Side-chain swaps in a minibinder against a DUF2147 domain-containing protein

The binder covered a surface of strands, loops and a little helix on a DUF2147 domain-containing protein from Gammaproteobacteria, where aliphatic and aromatic side chains lay among histidines, lysines and acidic residues. All structures and binding outcomes here were computed, with no measurements behind them.

Target sequence: MLRFLVSSFILVASIFSAQAKGDCDISGIWNHSDKPAKLLIDLNKAEATVYSHDNHMKAVGLVVLKAVKPASHASLWDAQMYSAEDDSFVDVQITSKDCNQLNVVYQGDKVLNLVR

Starting binder, 89 residues: MRPFDKLEVEVEDSEGRKIVLIIEQTPSGSLRLRVRIDGDEFVIPDDEDLDEKLDEILRRFGISSSDAERILKAARRLLERLILDMLVQ

Predicted complex (target, then binder):
């Protein structure tokens, strides 16, 4: 007969191990480095949306990144970024620096830089 | 990735009339909507209500209410596409 305490602790340890992975929590509001706009990263939705835009209020809520998920190591995420060419999304990688700067990279080029 | 200075779409109304919508960025960084209908051209600058002015133009040409709503929706999407493109340089 398995003891209750052992089973409980195993489940809790599994959850804490995932939370203690040492990854930066990139969720929240980020400033666009070059435009007067802010993006909201919501990891529950796996999305980055326009949070505000000083010049184009109609942009609020538009999806810039989707399918945001952790990649092979702590400072790296996979995502899909909006591309106006076909009104579609393209594969990108997100890298972080010190948990306060994100670079979105498409085919080796930085295409979006966010700071907080 | 190279940012677009303009985006264009052609919409056909129920009577086969072709409406060309062009959203473009001016040198000052503002946006404007260019509309071509039957060889006529109209420009709606960013400081005007795009929906109101576009609807006024479409009704002047006798475009049906349902076609006008579809064209307005296409114009709003075109604007959204260009704003997003400007964010991802």
């Amino acid at each position: 007969m398995l003891r209750f305490l052992v089973s409980s602790f195993i489940l809790v340890a599994s959850i804490f191990s995932a939370q203690a992975k040492g990854d930066c929590d990139i969720s929240g509001i980020w400033n666009h480095s070059d435009k007067p706009a802010k993006l909201l990263i919501d990891l529950n939705k796996a999305e980055a949306t326009v949070y505000s835009h000083d010049n184009h209020m109609k942009a609020v809520g538009l999806v810039v990144l989707k399918a945001v998920k952790p990649a092979s190591h702590a400072s790296l995420w996979d995502a899909q970024m909006y591309s106006a060419e076909d009104d579609s999304f393209v594969d990108v990688q997100i890298t972080s620096k010190d948990c306060n700067q994100l670079n979105v990279v498409y085919q080796g080029d930085k295409v979006l830089n966010l700071v907080r | 990735m190279r940012p677009f200075d303009k985006l264009e779409v052609e919409v056909e109304d129920s009577e086969g009339r072709k409406i060309v919508l062009i959203i473009e960025q001016t040198p000052s960084g503002s946006l404007r909507l260019r509309v071509r209908i039957d060889g006529d051209e109209f420009v709606i600058p960013d400081d005007e209500d795009l929906d109101e002015k576009l609807d006024e133009i479409l009704r002047r040409f006798g475009i049906s209410s349902s076609d006008a709503e579809r064209i307005l929706k296409a114009a709003r999407r075109l604007l959204e596409r260009l704003i997003l493109d400007m964010l991802v340089q």

Each mutant was made from, and compared with, the best design so far, called the template. Swapped residues belong to the binder, and the partners they touch belong to the target.

The first swap, leucine 84 to isoleucine, changed a second-helix residue resting against target Leu62 and Tyr82. Where it was made, predicted affinity fell sharply. Isoleucine kept both partners, so the contacts did not explain the loss; branching near the backbone may have suited this helical site poorly.

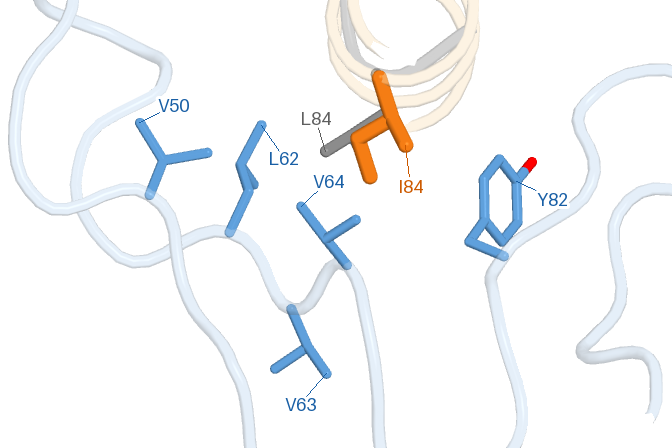
Leucine 84 to isoleucine, with the old side chain gray, the new one orange and target residues, including Leu62 and Tyr82, blue. These views use one predicted model apiece and draw its polar contacts as dashes; some don't hold up in repeat predictions, and the text doesn't count them.

The next mutant combined methionine 1 to leucine, arginine 2 to lysine, phenylalanine 4 to leucine and arginine 77 to histidine. In the binder's opening loop, Met1 touched target Met81 and Tyr106, Arg2 had no steady partner, and Phe4 met Ala84 and Glu85; helical Arg77 formed a salt bridge with Asp87. Following these swaps, the binder was predicted to bind more strongly and became the template. The loop kept its partners, while His77 lay against Asp87 and hydrogen-bonded to it. No single swap could be credited.

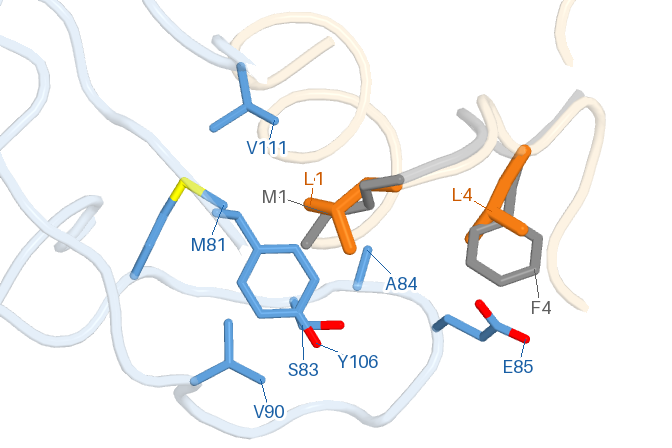
Methionine 1 and phenylalanine 4 to leucine, with target Met81, Ala84, Glu85 and Tyr106.

Glutamate 80 to threonine altered a helical contact with target Leu62. With this swap, binding would probably be compromised. Threonine still reached Leu62, but its lower helix preference may have mattered.

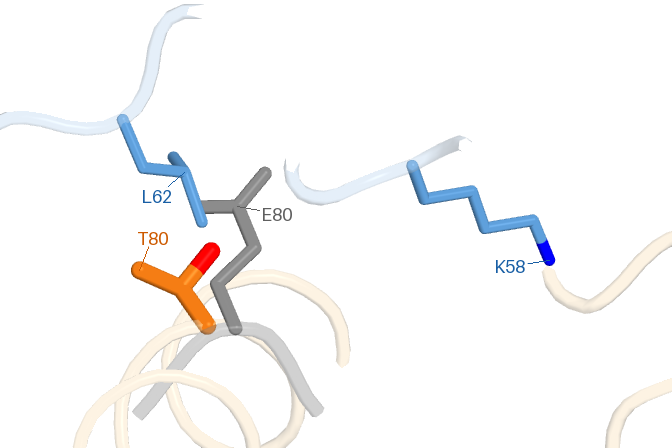
Glutamate 80 to threonine, with target Lys58 and Leu62.

Leucine 4 to isoleucine, histidine 77 to lysine, leucine 84 to methionine and aspartate 85 to tyrosine changed residues covering target Leu62, Tyr82, Ala84, Glu85 and Asp87. In the model, this mutant looked like a large step backward. Lys77 formed a salt bridge with Asp87 and Met84 added Val64, but Ile4 lost Ala84 and binder Leu1 left Met81 and Tyr106. A loosened opening loop may have outweighed the gains.

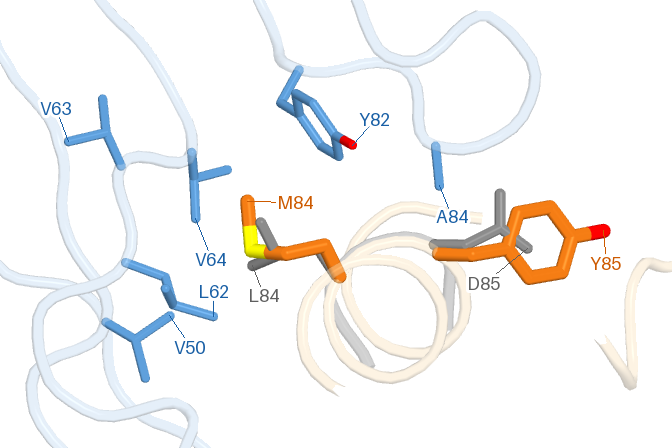
Leucine 84 to methionine and aspartate 85 to tyrosine, with target Leu62, Tyr82 and Ala84.

Leucine 87 to aspartate replaced a residue at the helix end that touched target His32 and Lys35, its backbone hydrogen-bonding to His32. For this variant, modelled binding was far worse. Aspartate turned to His53 and His56, and binder Gln89 lost its backbone bond to Val111. The new charge probably disfavored leucine's site and redirected the tail.

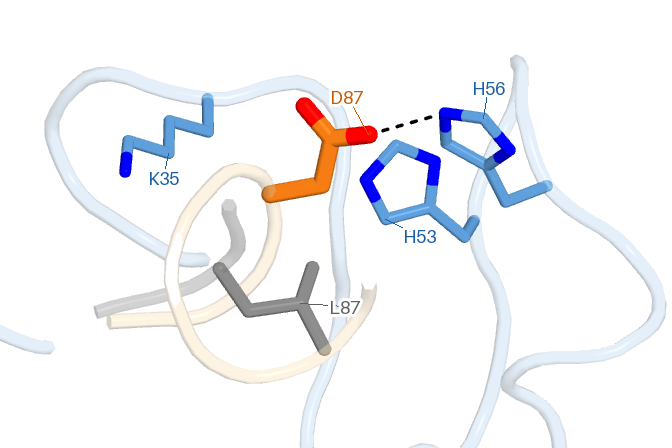
Leucine 87 to aspartate, with the old binder overlaid on the new pose beside target Lys35, His53 and His56.

Arginine 81 to methionine replaced a helical side chain that lay against target Tyr82 and Asp87 and hydrogen-bonded to the Ala84 backbone. Where this swap was made, computed affinity dropped. Only the Asp87 contact survived at this position, and methionine's inability to donate that hydrogen bond probably contributed.

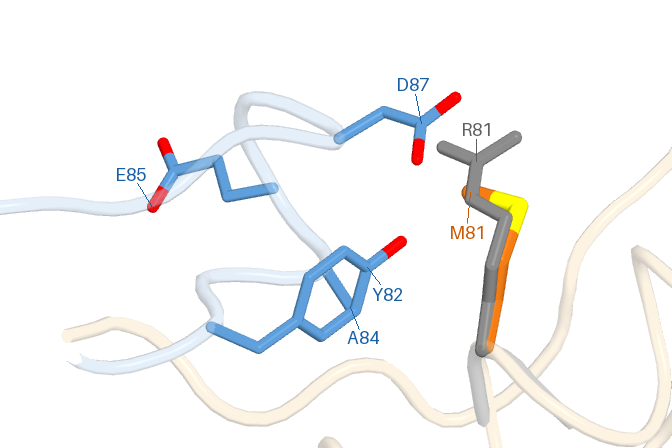
Arginine 81 to methionine, with target Tyr82, Ala84 and Asp87.

Aspartate 46 to glutamate, isoleucine 83 to leucine, leucine 84 to phenylalanine and glutamine 89 to glutamate came together. Asp46 had grazed target His56, Ile83 had rested on it, Leu84 had met Leu62 and Tyr82, and Gln89 had bonded to Val111. Following these swaps, predicted binding was much weaker. The first three positions gained partners, but Glu89 sat near target Asp34. Charge repulsion or crowding by Phe84 may have been responsible.

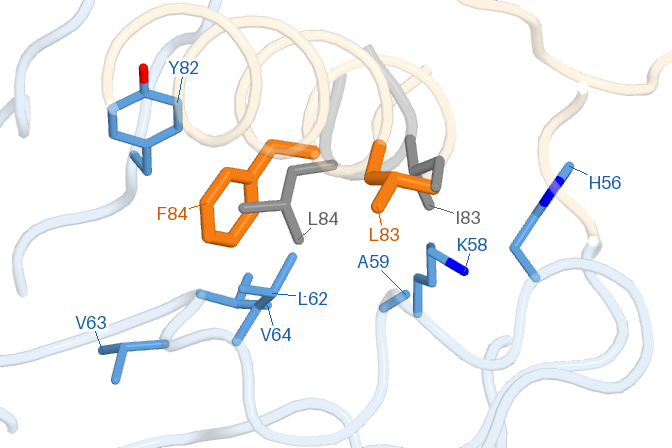
Leucine 84 to phenylalanine and isoleucine 83 to leucine, with target His56, Leu62 and Tyr82.

Leucine 87 to tryptophan enlarged the residue beside target His32 and Lys35. With this swap, binding would probably be severely compromised. Tryptophan lay on His53 instead, and the tail's bond to Val111 disappeared, suggesting that the ring did not fit leucine's place.

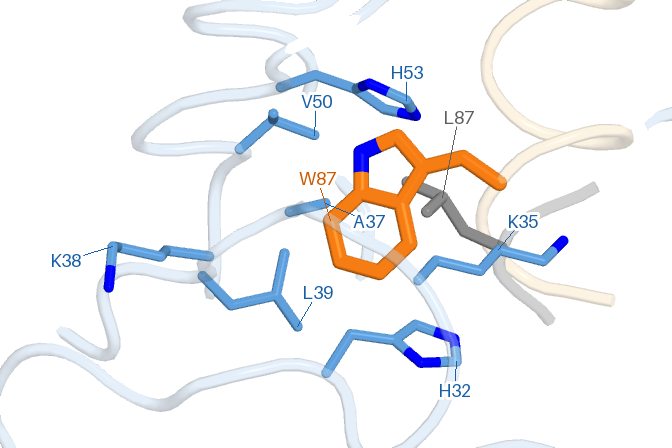
Leucine 87 to tryptophan, with target His32, Lys35 and His53.

Aspartate 85 to asparagine removed a charge from a helical residue touching target Ala84. This mutant looked like an improvement in predicted binding and became the template. Asn85 kept Ala84, and binder Leu1 gained Ser83, Val90 and Val111, although Leu87 and Val88 eased away from target Lys35 and Met81. Neutrality may have suited a target stretch carrying Glu85 and Asp87.

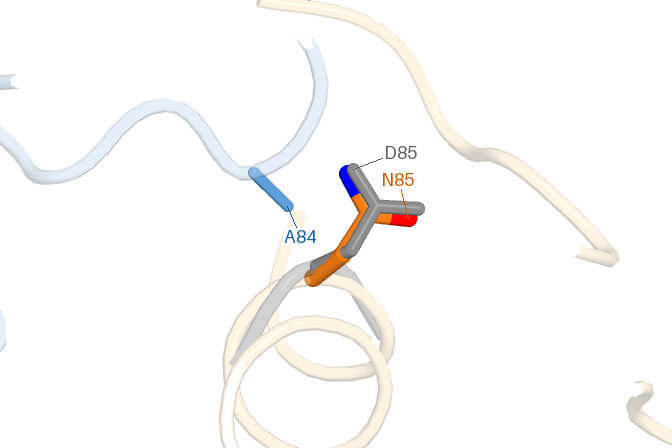
Aspartate 85 to asparagine, with target Ala84.

Valine 88 to isoleucine enlarged a tail residue that only brushed target Met81 and Val111. For this variant, computed binding was about the same, and the template was retained. Isoleucine's contacts were equally faint, so its extra carbon apparently added little.

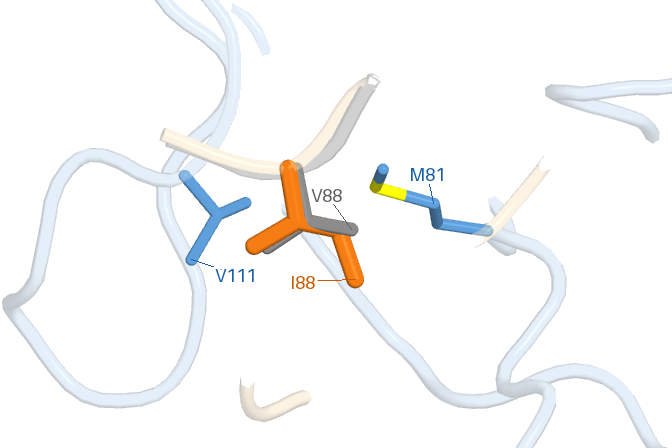
Valine 88 to isoleucine, with target Met81 and Val111.

Another mutant joined leucine 1 to tyrosine, aspartate 47 to isoleucine, glutamate 80 to isoleucine and arginine 81 to lysine. Leu1 had occupied the patch around target Met81 and Tyr106, Asp47 had no steady partner, Glu80 had touched Leu62, and Arg81 had met Tyr82, Ala84 and Asp87. Where these swaps were made, predicted affinity fell steeply. Tyr1 kept only Val111, and Lys81 formed a salt bridge with Asp87 but lacked the Ala84 bond. Either loss could have contributed.

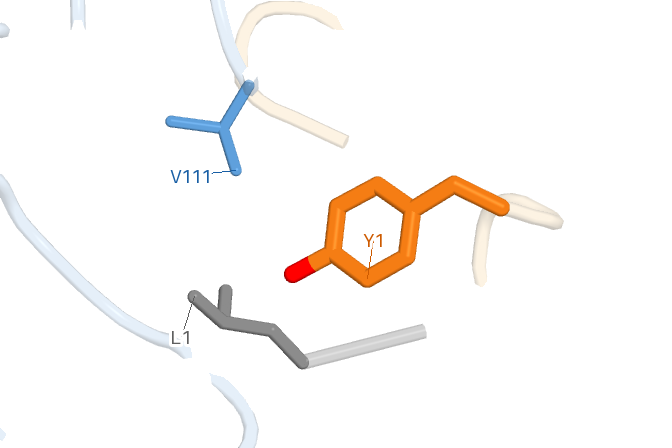
Leucine 1 to tyrosine, with the old binder overlaid on the new pose beside target Val111.

Lysine 2 to serine, leucine 7 to phenylalanine, leucine 87 to phenylalanine and glutamine 89 to lysine came next. Lys2 had grazed target Glu85, first-strand Leu7 had touched Ala84, and Leu87 had met His32. Gln89 had touched His32 and Leu112 and hydrogen-bonded to Ser33, Asp34, Val111 and Asn113. Following these swaps, modelled binding was much weaker. Phe87 reached a hydrophobic cluster including Leu39, Val50 and Val64, but Lys89 made only a backbone bond to Lys35. The added packing apparently could not offset losses at both chain ends, where binder Leu1 also shed partners.

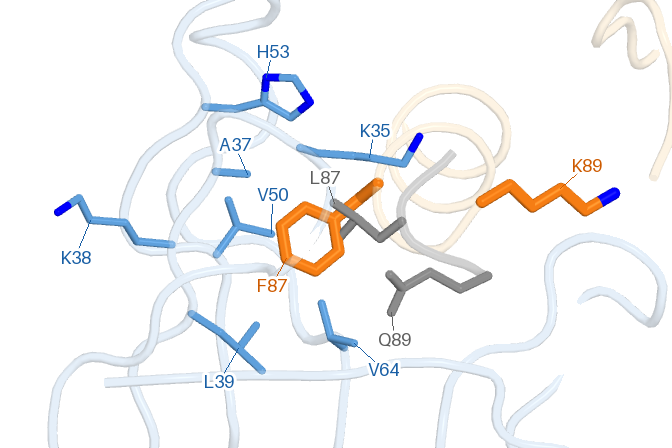
Leucine 87 to phenylalanine and glutamine 89 to lysine, with target Lys35, Leu39, Val50 and Val64.

Serine 28 to aspartate and leucine 82 to methionine, both without steady partners, accompanied asparagine 85 to serine, beside target Ala84, and glutamine 89 to asparagine, within the tail's hydrogen-bond network. With these swaps, binding would probably be about unchanged, and the template stayed. Ser85 merely grazed Ala84. Asn89 lost the side-chain bonds but kept the backbone bond to Val111, and closer packing of the tail on that residue may have compensated.

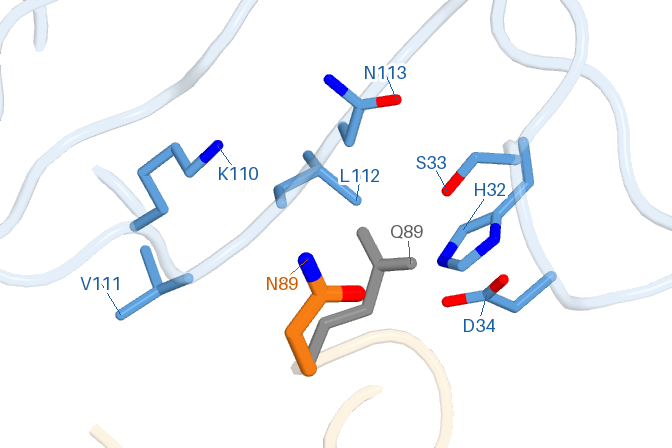
Glutamine 89 to asparagine, with target Ser33, Asp34, Val111 and Asn113.

Leucine 1 to valine, arginine 81 to tryptophan, isoleucine 83 to histidine and leucine 87 to isoleucine altered contacts that included target Met81, Tyr82, His56 and His32, respectively. This mutant looked like a major setback in the prediction. The binder could not be placed reliably, leaving no contacts to explain the loss.

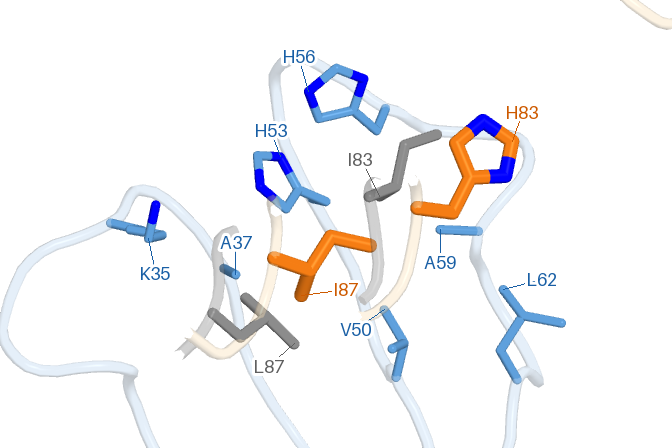
Leucine 87 to isoleucine and isoleucine 83 to histidine, with target Lys35, His56 and Ala59.

Leucine 7 to glutamine, arginine 81 to isoleucine, leucine 84 to tyrosine and methionine 86 to histidine changed residues covering target His56, Leu62, Tyr82, Ala84 and Asp87. For this variant, predicted binding was far worse. Its position on the target was uncertain, perhaps because several helix contacts changed at once.

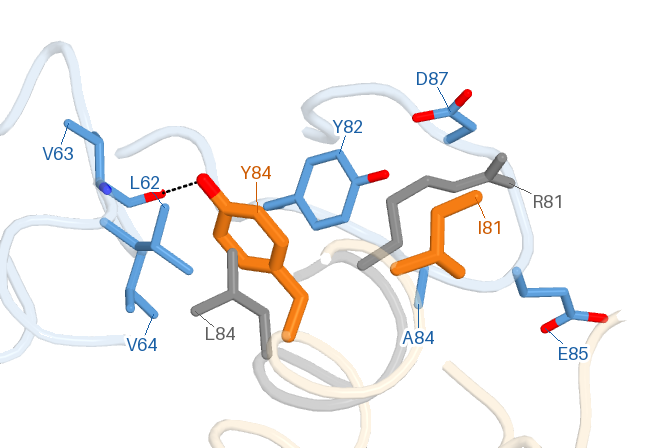
Leucine 84 to tyrosine and arginine 81 to isoleucine, with target Leu62, Tyr82 and Asp87.

Lysine 2 to asparagine, glutamine 25 to tyrosine, aspartate 46 to glutamine and valine 88 to lysine followed. Second-strand Gln25 had no steady partner, while the others had brushed target Glu85, His56, Met81 and Val111. Where these swaps were made, computed affinity dropped sharply. Tyr25 hydrogen-bonded to His56, Gln46 bonded to the Asn55 backbone, and Lys88 lay on Met81. These contacts gave no clear explanation.

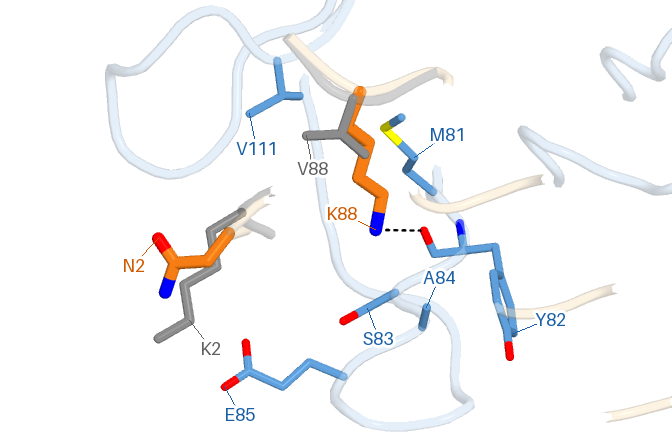
Valine 88 to lysine and lysine 2 to asparagine, with target Met81, Glu85 and Val111.

Leucine 1 to phenylalanine, leucine 4 to phenylalanine, histidine 77 to methionine and glutamine 89 to isoleucine involved contacts with the target's Met81 patch, Glu85, Asp87 and the polar site around Asp34, respectively. Following these swaps, the binder was expected to bind much more weakly. Both rings kept the leucines' partners, but Met77 lost Asp87 and Ile89 only grazed Lys35. The missing hydrogen bonds were a plausible cause.

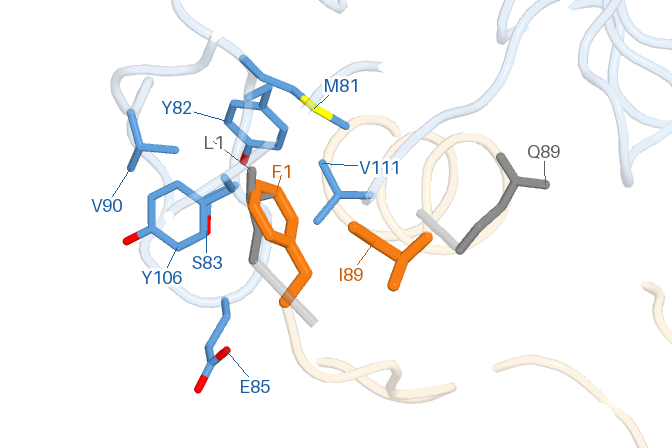
Leucine 1 to phenylalanine and glutamine 89 to isoleucine, with target Met81, Tyr106 and Val111.

Lysine 2 to arginine, leucine 7 to tyrosine, methionine 86 to valine and valine 88 to isoleucine were combined. Leu7 had touched target Ala84 and Met86 had touched His56; the others had made only glancing contact. With these swaps, binding would probably be badly compromised. The binder shifted, the Val86 and Ile88 backbones bonded to Lys35 and His32, and binder Leu1 left Met81, Ser83 and Val90. Ile88 alone had been neutral, which implicated the other swaps or their combination with it.

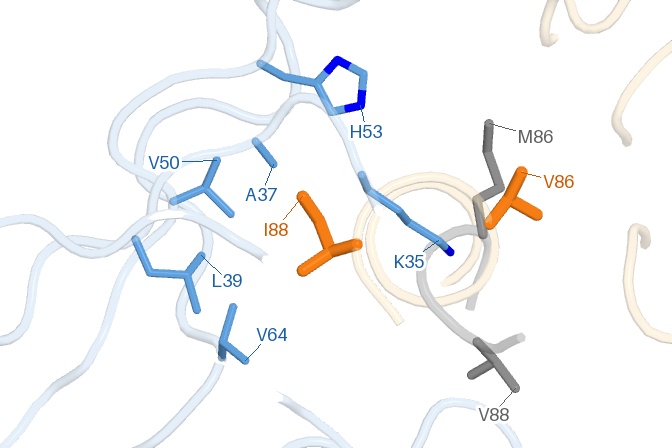
Valine 88 to isoleucine and methionine 86 to valine, with the old binder overlaid on the new pose beside target Lys35 and Val50.

Leucine 1 to tyrosine, leucine 31 to histidine, asparagine 85 to aspartate and glutamine 89 to arginine changed contacts with the target's Met81 patch, His56, Ala84 and the site around Asp34, respectively. For this variant, modelled binding was far worse. Tyr1 retained only Tyr106 and Val111, third-strand His31 scarcely reached His56, and Arg89 kept only the Val111 backbone bond. These losses probably added to the cost of restoring Asp85.

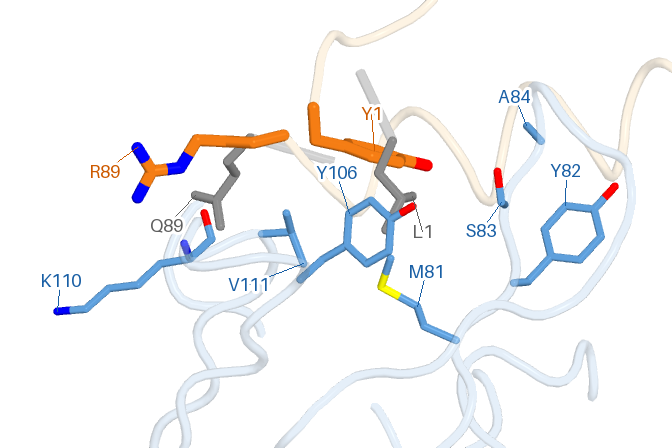
Leucine 1 to tyrosine and glutamine 89 to arginine, with the old binder overlaid on the new pose beside target Met81, Tyr106 and Val111.

The best design carried methionine 1 to leucine, arginine 2 to lysine, phenylalanine 4 to leucine, arginine 77 to histidine and aspartate 85 to asparagine. It had a confidently modelled interface and was predicted to bind better than the starting binder.

Final sequence: LKPLDKLEVEVEDSEGRKIVLIIEQTPSGSLRLRVRIDGDEFVIPDDEDLDEKLDEILRRFGISSSDAERILKAARHLLERLILNMLVQ

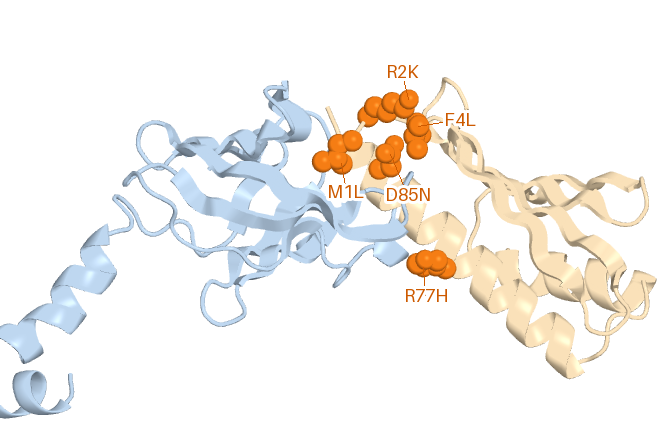
The final complex, with the target pale blue, the binder pale orange and side chains that differ from the start as orange spheres.

Overall, the predictions favored an interface carried by the binder's second helix and both chain ends. Single swaps supported leucine at 84 against target Leu62 and Tyr82, leucine at 87 against His32, arginine at 81 for its bond to the Ala84 backbone, glutamate over threonine at 80, and neutral asparagine over aspartate at 85. Combined swaps suggested, less firmly, leucine at 1 on the target's Met81 patch, a hydrogen-bonding residue at 77 facing Asp87, and an amide at 89 with its backbone paired to Val111. Position 88 accepted valine or isoleucine. The predictions disfavored isoleucine at 84, aspartate or tryptophan at 87, and every combination that put an aromatic ring at 1, 84 or 87 or a charge at 89, even when new contacts formed.